# Recognition of a DUF4357 domain by a helical minibinder

A surface that mixes hydroxyls, exposed backbone and charges with nonpolar side chains poses a chemical problem: a binder must cover the greasy parts while compensating each polar group for the water it displaces. Such a site, formed by the helices and loops of a DUF4357 domain-containing protein from Paenibacillaceae, was the target of a 79-residue minibinder. All structures and binding outcomes here were computed, and none was tested by experiment.

Target sequence: MLTIKAKLKPAPQSNLTANIFLNDATGVYDSSAGIYERVVLLPGSILAKHDTKGWIYRDLESLVRSEHVEKIGNQYKVLKPIVGSTSGTAAAVLGEGVVPNGFDEWKLATGKSINESGER

Starting binder: MKLSESEIFEKQYKIFEKNPDELKAYYKGDNSREAVKKFHKLASKGVYEEAKKKGVEVDEEEFDDVFQQAWLSFQDENQ

Computed backbone of the complex, before any changes:
């Protein structure tokens, strides 16, 4: 039986250097990590407004309660590292109403996406 | 009684597994909105037929939320 695994959750604390960028968010993509721990969103990242009936909203509100994220108006600011899948984190950054391909949305410092770079 | 979140997820995910080439074709370029609409219809048909067979209901808001989770998960697992 398949189970739901898309979640945003606290990341292990460590000194990480951003290697991917999307809008006002920075992250660390690690192709050796599990699929659902592939991208760490770094402190200072801005995440968009989300539908209050959706899973991203529920996870972000839980992270606000654990002080990993701060709600600022209808947006979120990452305070401590959080982690999720490549497309789940892209959805968190981009906001409600999107089903992004995170491998196309997340950009390396070169401006190429993860797919364009072959980093998968 | 209603279908569980896990039952909805599993059915939707399996529908995506059976149609990977169609999903890729519609996901390219400007076709992503049409792919989402097509697969939402397929997922809805499959899930509601399952609910009818089991004599249970489907929470429509939960269906839509899980649909996004299943889509993102399928996409990330099949890159």
């Amino acid at each position: 039986m398949l189970t739901i695994k898309a979640k945003l959750k606290p990341a292990p604390q460590s000194n990480l250097t951003a290697n991917i960028f999307l809008n006002d968010a920075t992250g660390v993509y690690d192709s050796s990590a599990g699929i659902y721990e592939r991208v760490v969103l770094l402190p200072g990242s801005i995440l968009a407004k989300h539908d209050t009936k959706g899973w991203i909203y529920r996870d972000l509100e839980s992270l606000v309660r654990s002080e990993h994220v701060e709600k600022i108006g209808n947006q979120y600011k990452v305070l401590k590292p959080i982690v999720g899948s490549t497309s789940g984190t892209a959805a968190a950054v981009l906001g409600e109403g999107v089903v992004p391909n995170g491998f196309d949305e997340w950009k390396l410092a070169t401006g190429k996406s993860i797919n364009e770079s072959g980093e998968r | 009684m209603k279908l569980s979140e896990s039952e909805i997820f599993e059915k939707q995910y399996k529908i995506f597994e059976k149609n990977p080439d169609e999903l890729k074709a519609y996901y390219k370029g400007d076709n992503s909105r049409e792919a989402v609409k097509k697969f939402h219809k397929l997922a809805s048909k499959g899930v509601y037929e399952e609910a009818k067979k089991k004599g249970v209901e489907v929470d429509e808001e939960e269906f839509d939320d899980v649909f996004q989770q299943a889509w993102l998960s399928f996409q990330d697992e099949n890159q």

Each variant was made from, and compared with, the best design up to that point, called the parent.

## Helix 1 and the target's N-terminus

The mutation Y13N replaced a tyrosine in binder helix 1 that rested against target L2. Predicted binding was essentially unchanged, and the parent was retained. The asparagine still touched L2 and added a hydrogen bond to its backbone, suggesting that an aromatic ring was dispensable here.

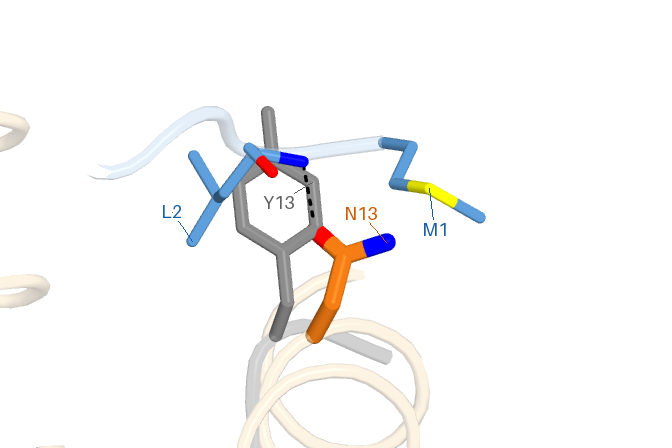
Y13N beside target M1 and L2, with the old binder laid onto the new pose, the old side chain gray, the new one orange and target residues blue. These views use one predicted model apiece and draw its polar contacts as dashes; some don't hold up in repeat predictions, and the text doesn't count them.

## Helix 4 along target W55 and S87

E61Q, D65W and D76N were combined in binder helix 4. E61 had formed a salt bridge with target K53, and D65 another with target R58, while D76 had hydrogen-bonded to target S85 and S87. The variant was a far poorer predicted binder. It could not be placed reliably on the target, so no new contacts could be read. The loss of negative charge was a plausible cause, but no single mutation could be blamed.

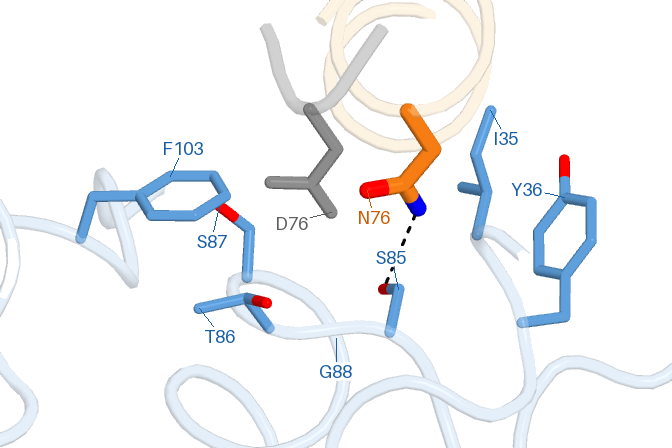
D76N among target S85, T86, S87 and G88.

Another variant joined Q69E, W71F and D76Y. In the parent, Q69 lay against target I4 and W55, W71 against target V99, and D76 at the target's serine pair. The predicted effect was strongly negative. Again no dependable arrangement of the complex emerged, leaving the added charge at 69, the smaller ring at 71 and the bulk at 76 unresolved as causes.

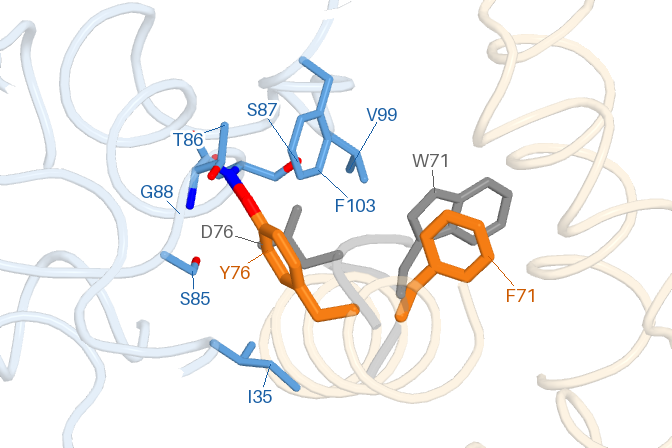
D76Y and W71F with target S85, S87, V99 and F103.

D76H changed only the aspartate, which had bonded to the side chains of target S85 and S87 and to the S87 backbone. This variant was predicted to bind far more weakly, and had no well-defined position on the target. An imidazole probably could not reproduce the way a compact carboxylate accepts hydrogen bonds from closely spaced donors.

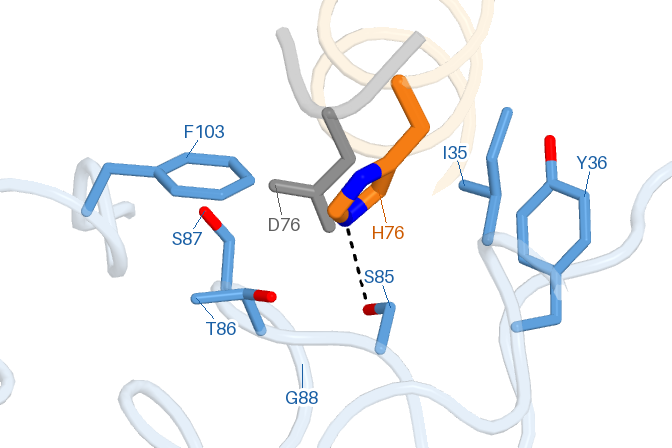
D76H near target I35, Y36, S85 and S87.

D65A shortened a residue that had lain against target G54 and W55, bonded to the W55 backbone and paired with R58. The result was a poorer predicted binder. Alanine only grazed target K53 and W55, and new hydrogen bonds from binder Q69 and Q79 apparently did not make up for the missing carboxylate.

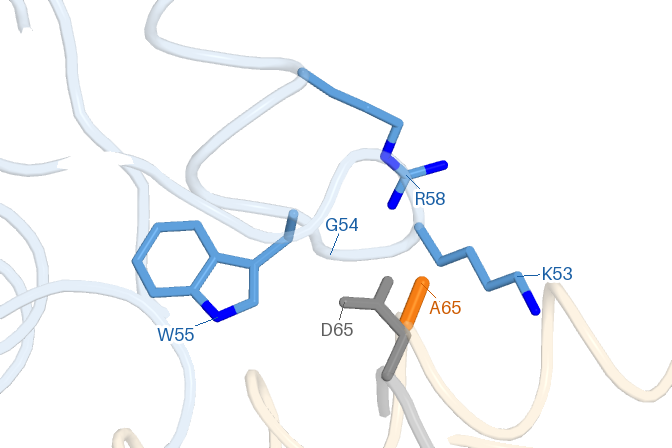
D65A beside target K53, G54, W55 and R58.

The same truncation at the serine pair, D76A, removed the group that had bonded to target S85 and S87. Its predicted effect was large and negative. Alanine touched target I35 and Y36 instead, while binder L72 lost contact with target V99. Since a small replacement fared badly, as the larger histidine had, the likely common cause was loss of the aspartate's hydrogen bonds.

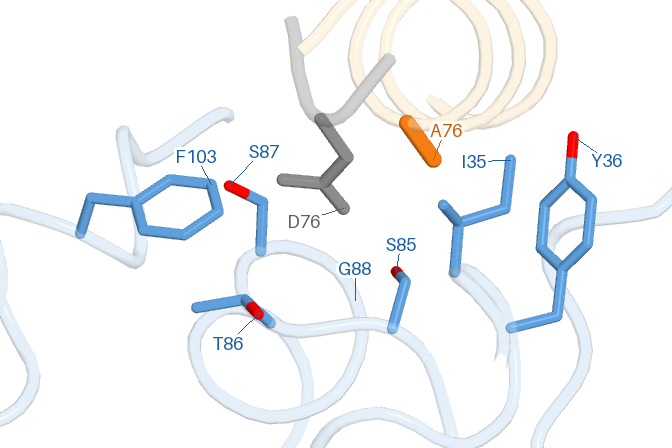
D76A with target I35, Y36 and the S85 to G88 segment.

Next door, Q75T replaced a glutamine that had hydrogen-bonded to target S87 and the P100 backbone and leaned on N101. The variant was predicted to bind more weakly. Threonine made no lasting contact and was probably too short to span the gap, although binder Y26 picked up bonds to target P100 and N101.

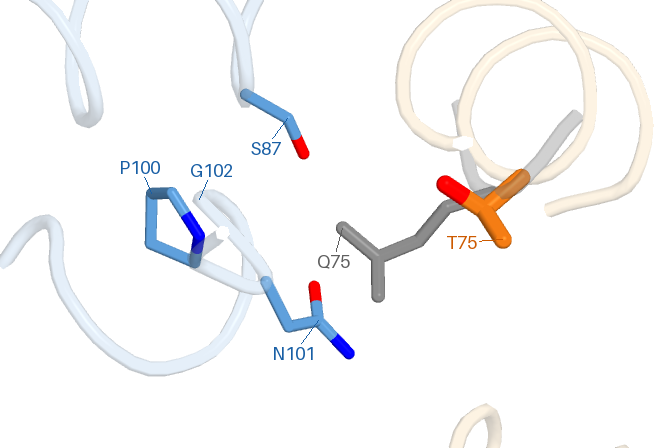
Q75T opposite target S87, P100 and N101.

## The binder's tail and the surfaces beside it

Q69W and S73I in helix 4 were introduced with Q79F in the C-terminal tail. Q69 had contacted target I4 and W55, S73 had brushed target A6 and Y36, and Q79 had lain against target F103 and R120. Together the mutations gave a much poorer predicted binder. W69 met target K7, Y36 and W55, I73 also met Y36, and F79 kept only a backbone bond to R120. Binder E77 lost its hydrogen bond and packing with target Y36, perhaps crowded out, though the individual effects were not separated.

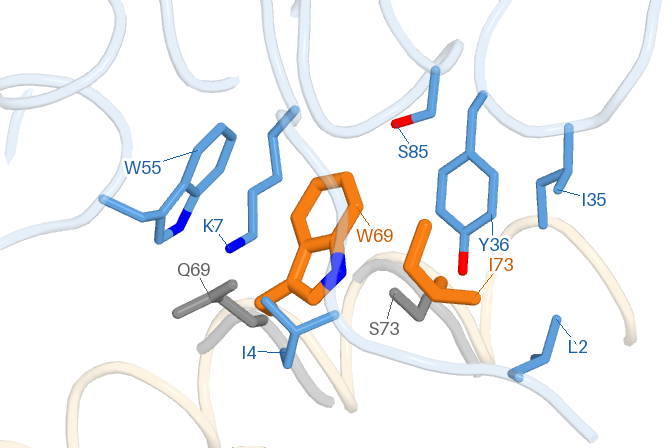
Q69W and S73I around target K7, Y36 and W55.

Q79N took a methylene from the terminal glutamine, which had touched target F103 and R120 and bonded to R120 through its own backbone. The predicted effect was positive, and this variant replaced the starting design as parent. Asparagine kept the F103 contact and the backbone bond but no longer packed against R120. These contacts did not explain the gain.

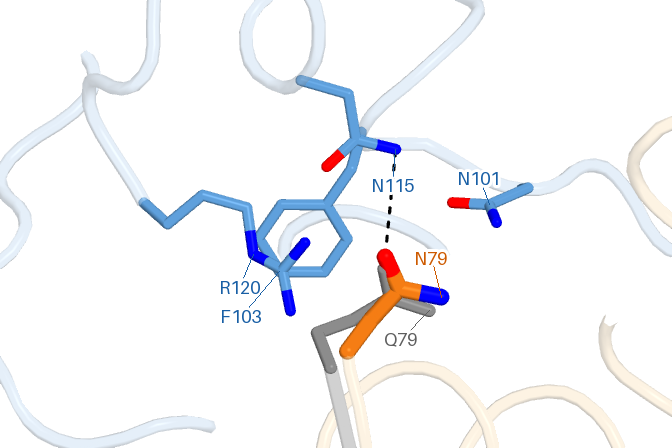
Q79N among target N101, F103, N115 and R120.

In binder helix 3, V36Y enlarged a valine that had only just reached target V99. The variant was predicted to bind more tightly and became the parent. The tyrosine settled against V99, probably covering nonpolar surface that valine had left open. Binder N79 also gained hydrogen bonds to target N101 and R120, which may have contributed.

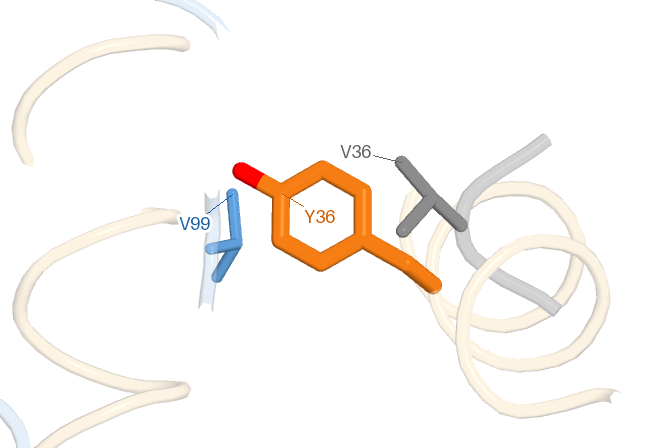
Binder mutation V36Y beside target V99.

## The polar face of helix 4

D65N, Q68P and S73N came together. D65 had engaged target G54, W55 and R58, Q68 had bonded to target W55 and touched V99, and S73 had rested on target Y36. The predicted effect was strongly negative. N65 touched only target K53, and P68 scarcely reached its former partners, whereas N73 bonded to the backbone of target I4 and A6. The lost salt bridge at 65 and proline's tendency to disrupt helices were both plausible causes.

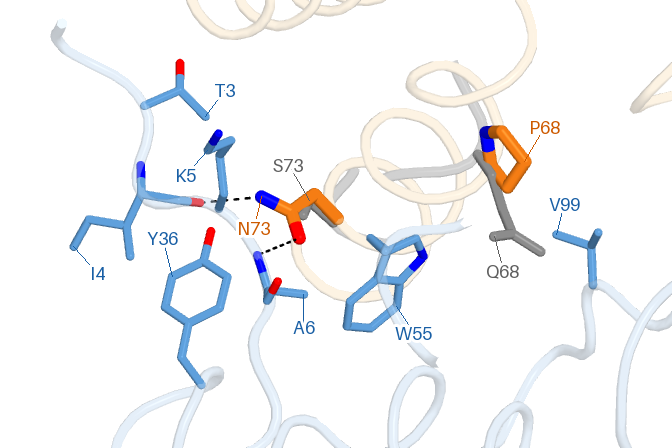
S73N and Q68P with target I4, A6, Y36, W55 and V99.

Q75R put a longer, charged side chain where glutamine had linked target S87, P100 and N101. This was a far poorer predicted binder. Arginine preserved the P100 backbone bond and the N101 contact but, like threonine, lost the bond to S87. Glutamine's length and its ability both to donate and to accept hydrogen bonds seemed to suit this spot.

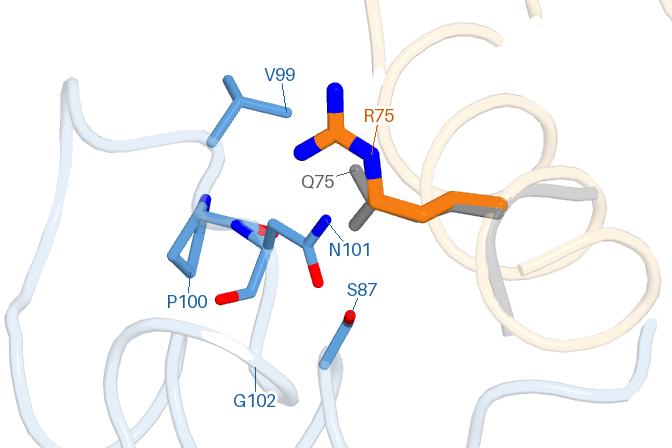
Q75R near target S87, P100 and N101.

Q75R appeared again, now with E5D and N79R. Binder E5 had touched target I4, Q75 had made the links just described, and N79 had bonded to target N101 and R120 while resting on F103. The variant was predicted to bind much more weakly. D5 stayed on I4, R75 bonded to N101 but not to S87 or P100, and R79 bonded to target N115 and the E119 and R120 backbone. Given its effect alone, Q75R could have accounted for the decline.

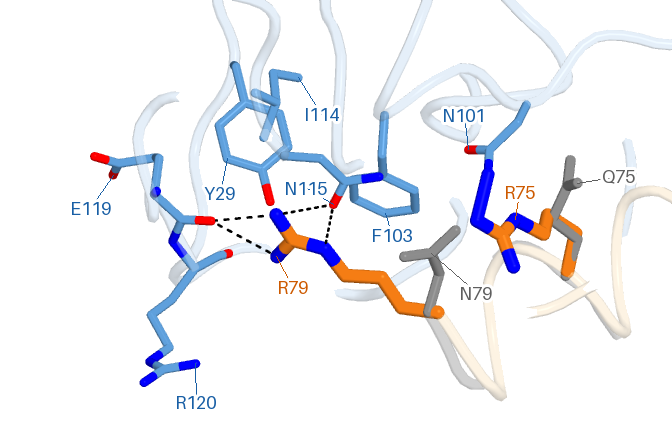
N79R and Q75R with target N101, F103, N115, E119 and R120.

## Around target V99, N101 and D104

D30G in a binder loop and G46I in helix 3 accompanied W71F. Neither D30 nor G46 had made persistent contact with the target, while W71 had lain on target V99. The combination was a better predicted binder, and all three mutations passed into the new parent. F71 remained on V99, G30 skimmed target D104, and I46 stayed out of steady contact. Binder D76 gained a bond to the target T86 backbone, while binder Q68 and L72 drew away from V99. A better-fitting ring, a more adaptable loop or a helix stiffened by losing glycine might each have helped, but none was tested alone.

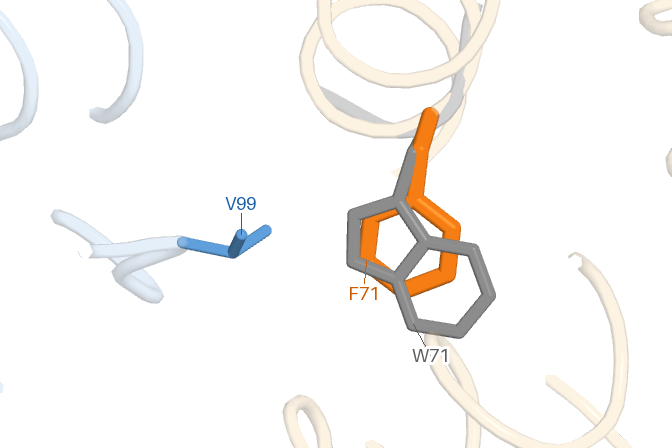
W71F beside target V99.

Y27F removed the hydroxyl from a tyrosine in binder helix 2 that had lightly touched target N101 and D104. The predicted effect was about neutral, so the parent stood. Phenylalanine made the same glancing contacts, implying that the hydroxyl added little.

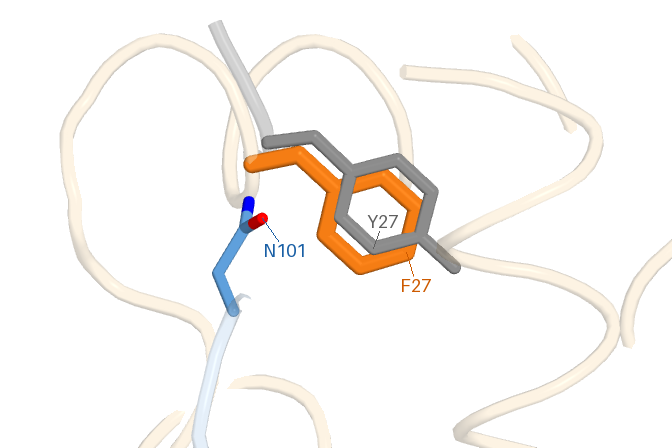
Y27F near target N101.

Y27E exchanged that same lightly engaged tyrosine for an acid. The variant was predicted to bind more weakly. Glutamate formed a hydrogen bond to target N101, but binder Q75 lost its bond to target S87, and D76 its bond to the target T86 backbone. A new interaction at the rim appeared to have come at the expense of more central ones.

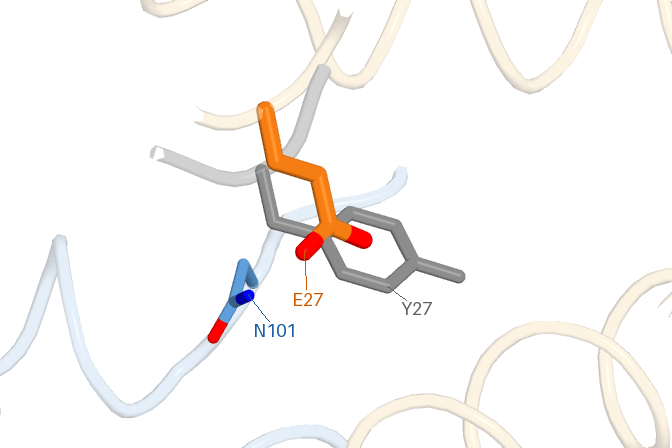
Y27E near target N101, with the old binder laid onto the new pose.

## The flanks at target L2 and R58

Y13M altered the helix 1 tyrosine, which in this parent had no consistent contact with the target. Predicted binding stayed about level, and the mutation was not kept. Methionine reached target L2, but, as with asparagine earlier, contact there seemed to matter little.

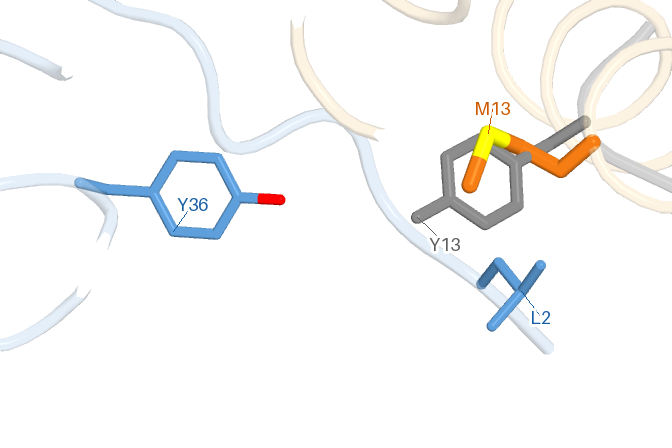
Y13M with target L2 and Y36.

D65E lengthened the aspartate that had paired with target R58 and bonded to the W55 backbone. The predicted effect was negative. Glutamate retained the salt bridge and the packing against target G54 and W55, but lost the backbone bond, as alanine and asparagine had. Charge alone thus seemed insufficient, with the carboxylate probably needing aspartate's shorter reach.

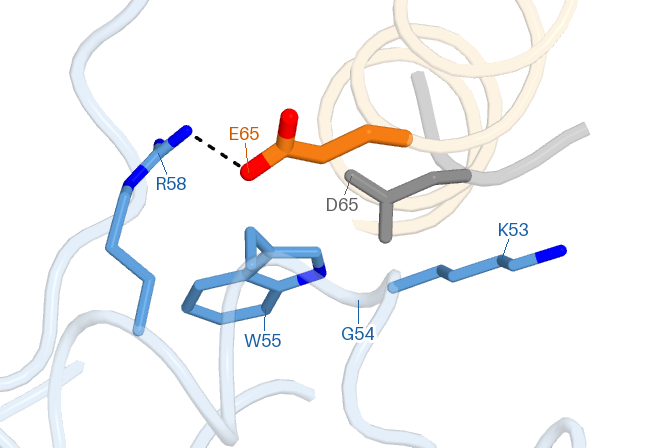
D65E beside target G54, W55 and R58.

## The interface as a whole

The best design carried D30G, V36Y, G46I, W71F and Q79N. It had a confidently modelled interface and was predicted to bind far more tightly than the starting binder.

Final binder: MKLSESEIFEKQYKIFEKNPDELKAYYKGGNSREAYKKFHKLASKIVYEEAKKKGVEVDEEEFDDVFQQAFLSFQDENN

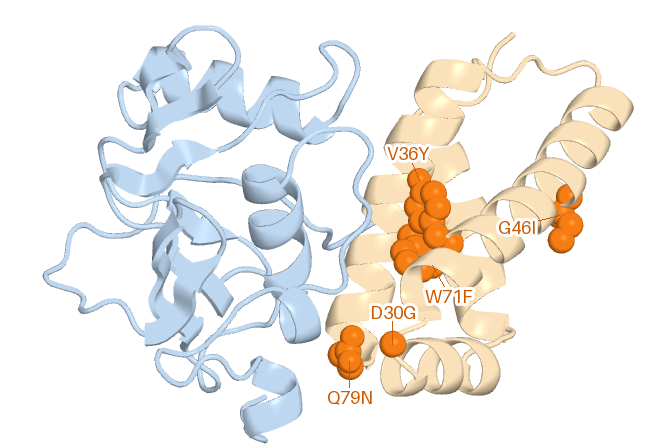
The final complex, with the target pale blue, the binder pale orange and side chains that differ from the start as orange spheres.

The predictions favored a binder whose helix 4 presented precisely sized polar groups. These were aspartate at 76 for target S85, S87 and the T86 and S87 backbone, glutamine at 75 between target S87 and P100, and aspartate at 65 for target R58 and the W55 backbone. Binder E61 against target K53 and binder E77 against target Y36 flanked them, though neither was mutated alone.

Around this core, the predictions favored tyrosine at binder position 36 to cover target V99, and asparagine at 79 beside target N101 and F103. Phenylalanine at 71 was supported only together with G30 and I46. Position 13 was tolerant, and position 27 accepted phenylalanine as readily as tyrosine but fared worse as glutamate. The models argued against resizing or neutralizing the aspartates at 65 and 76 and against replacing Q75, and, less certainly, against proline at 68 or bulky nonpolar groups at 69 and 73. Extra hydrogen bonds elsewhere did not restore predicted binding once those central polar contacts were lost.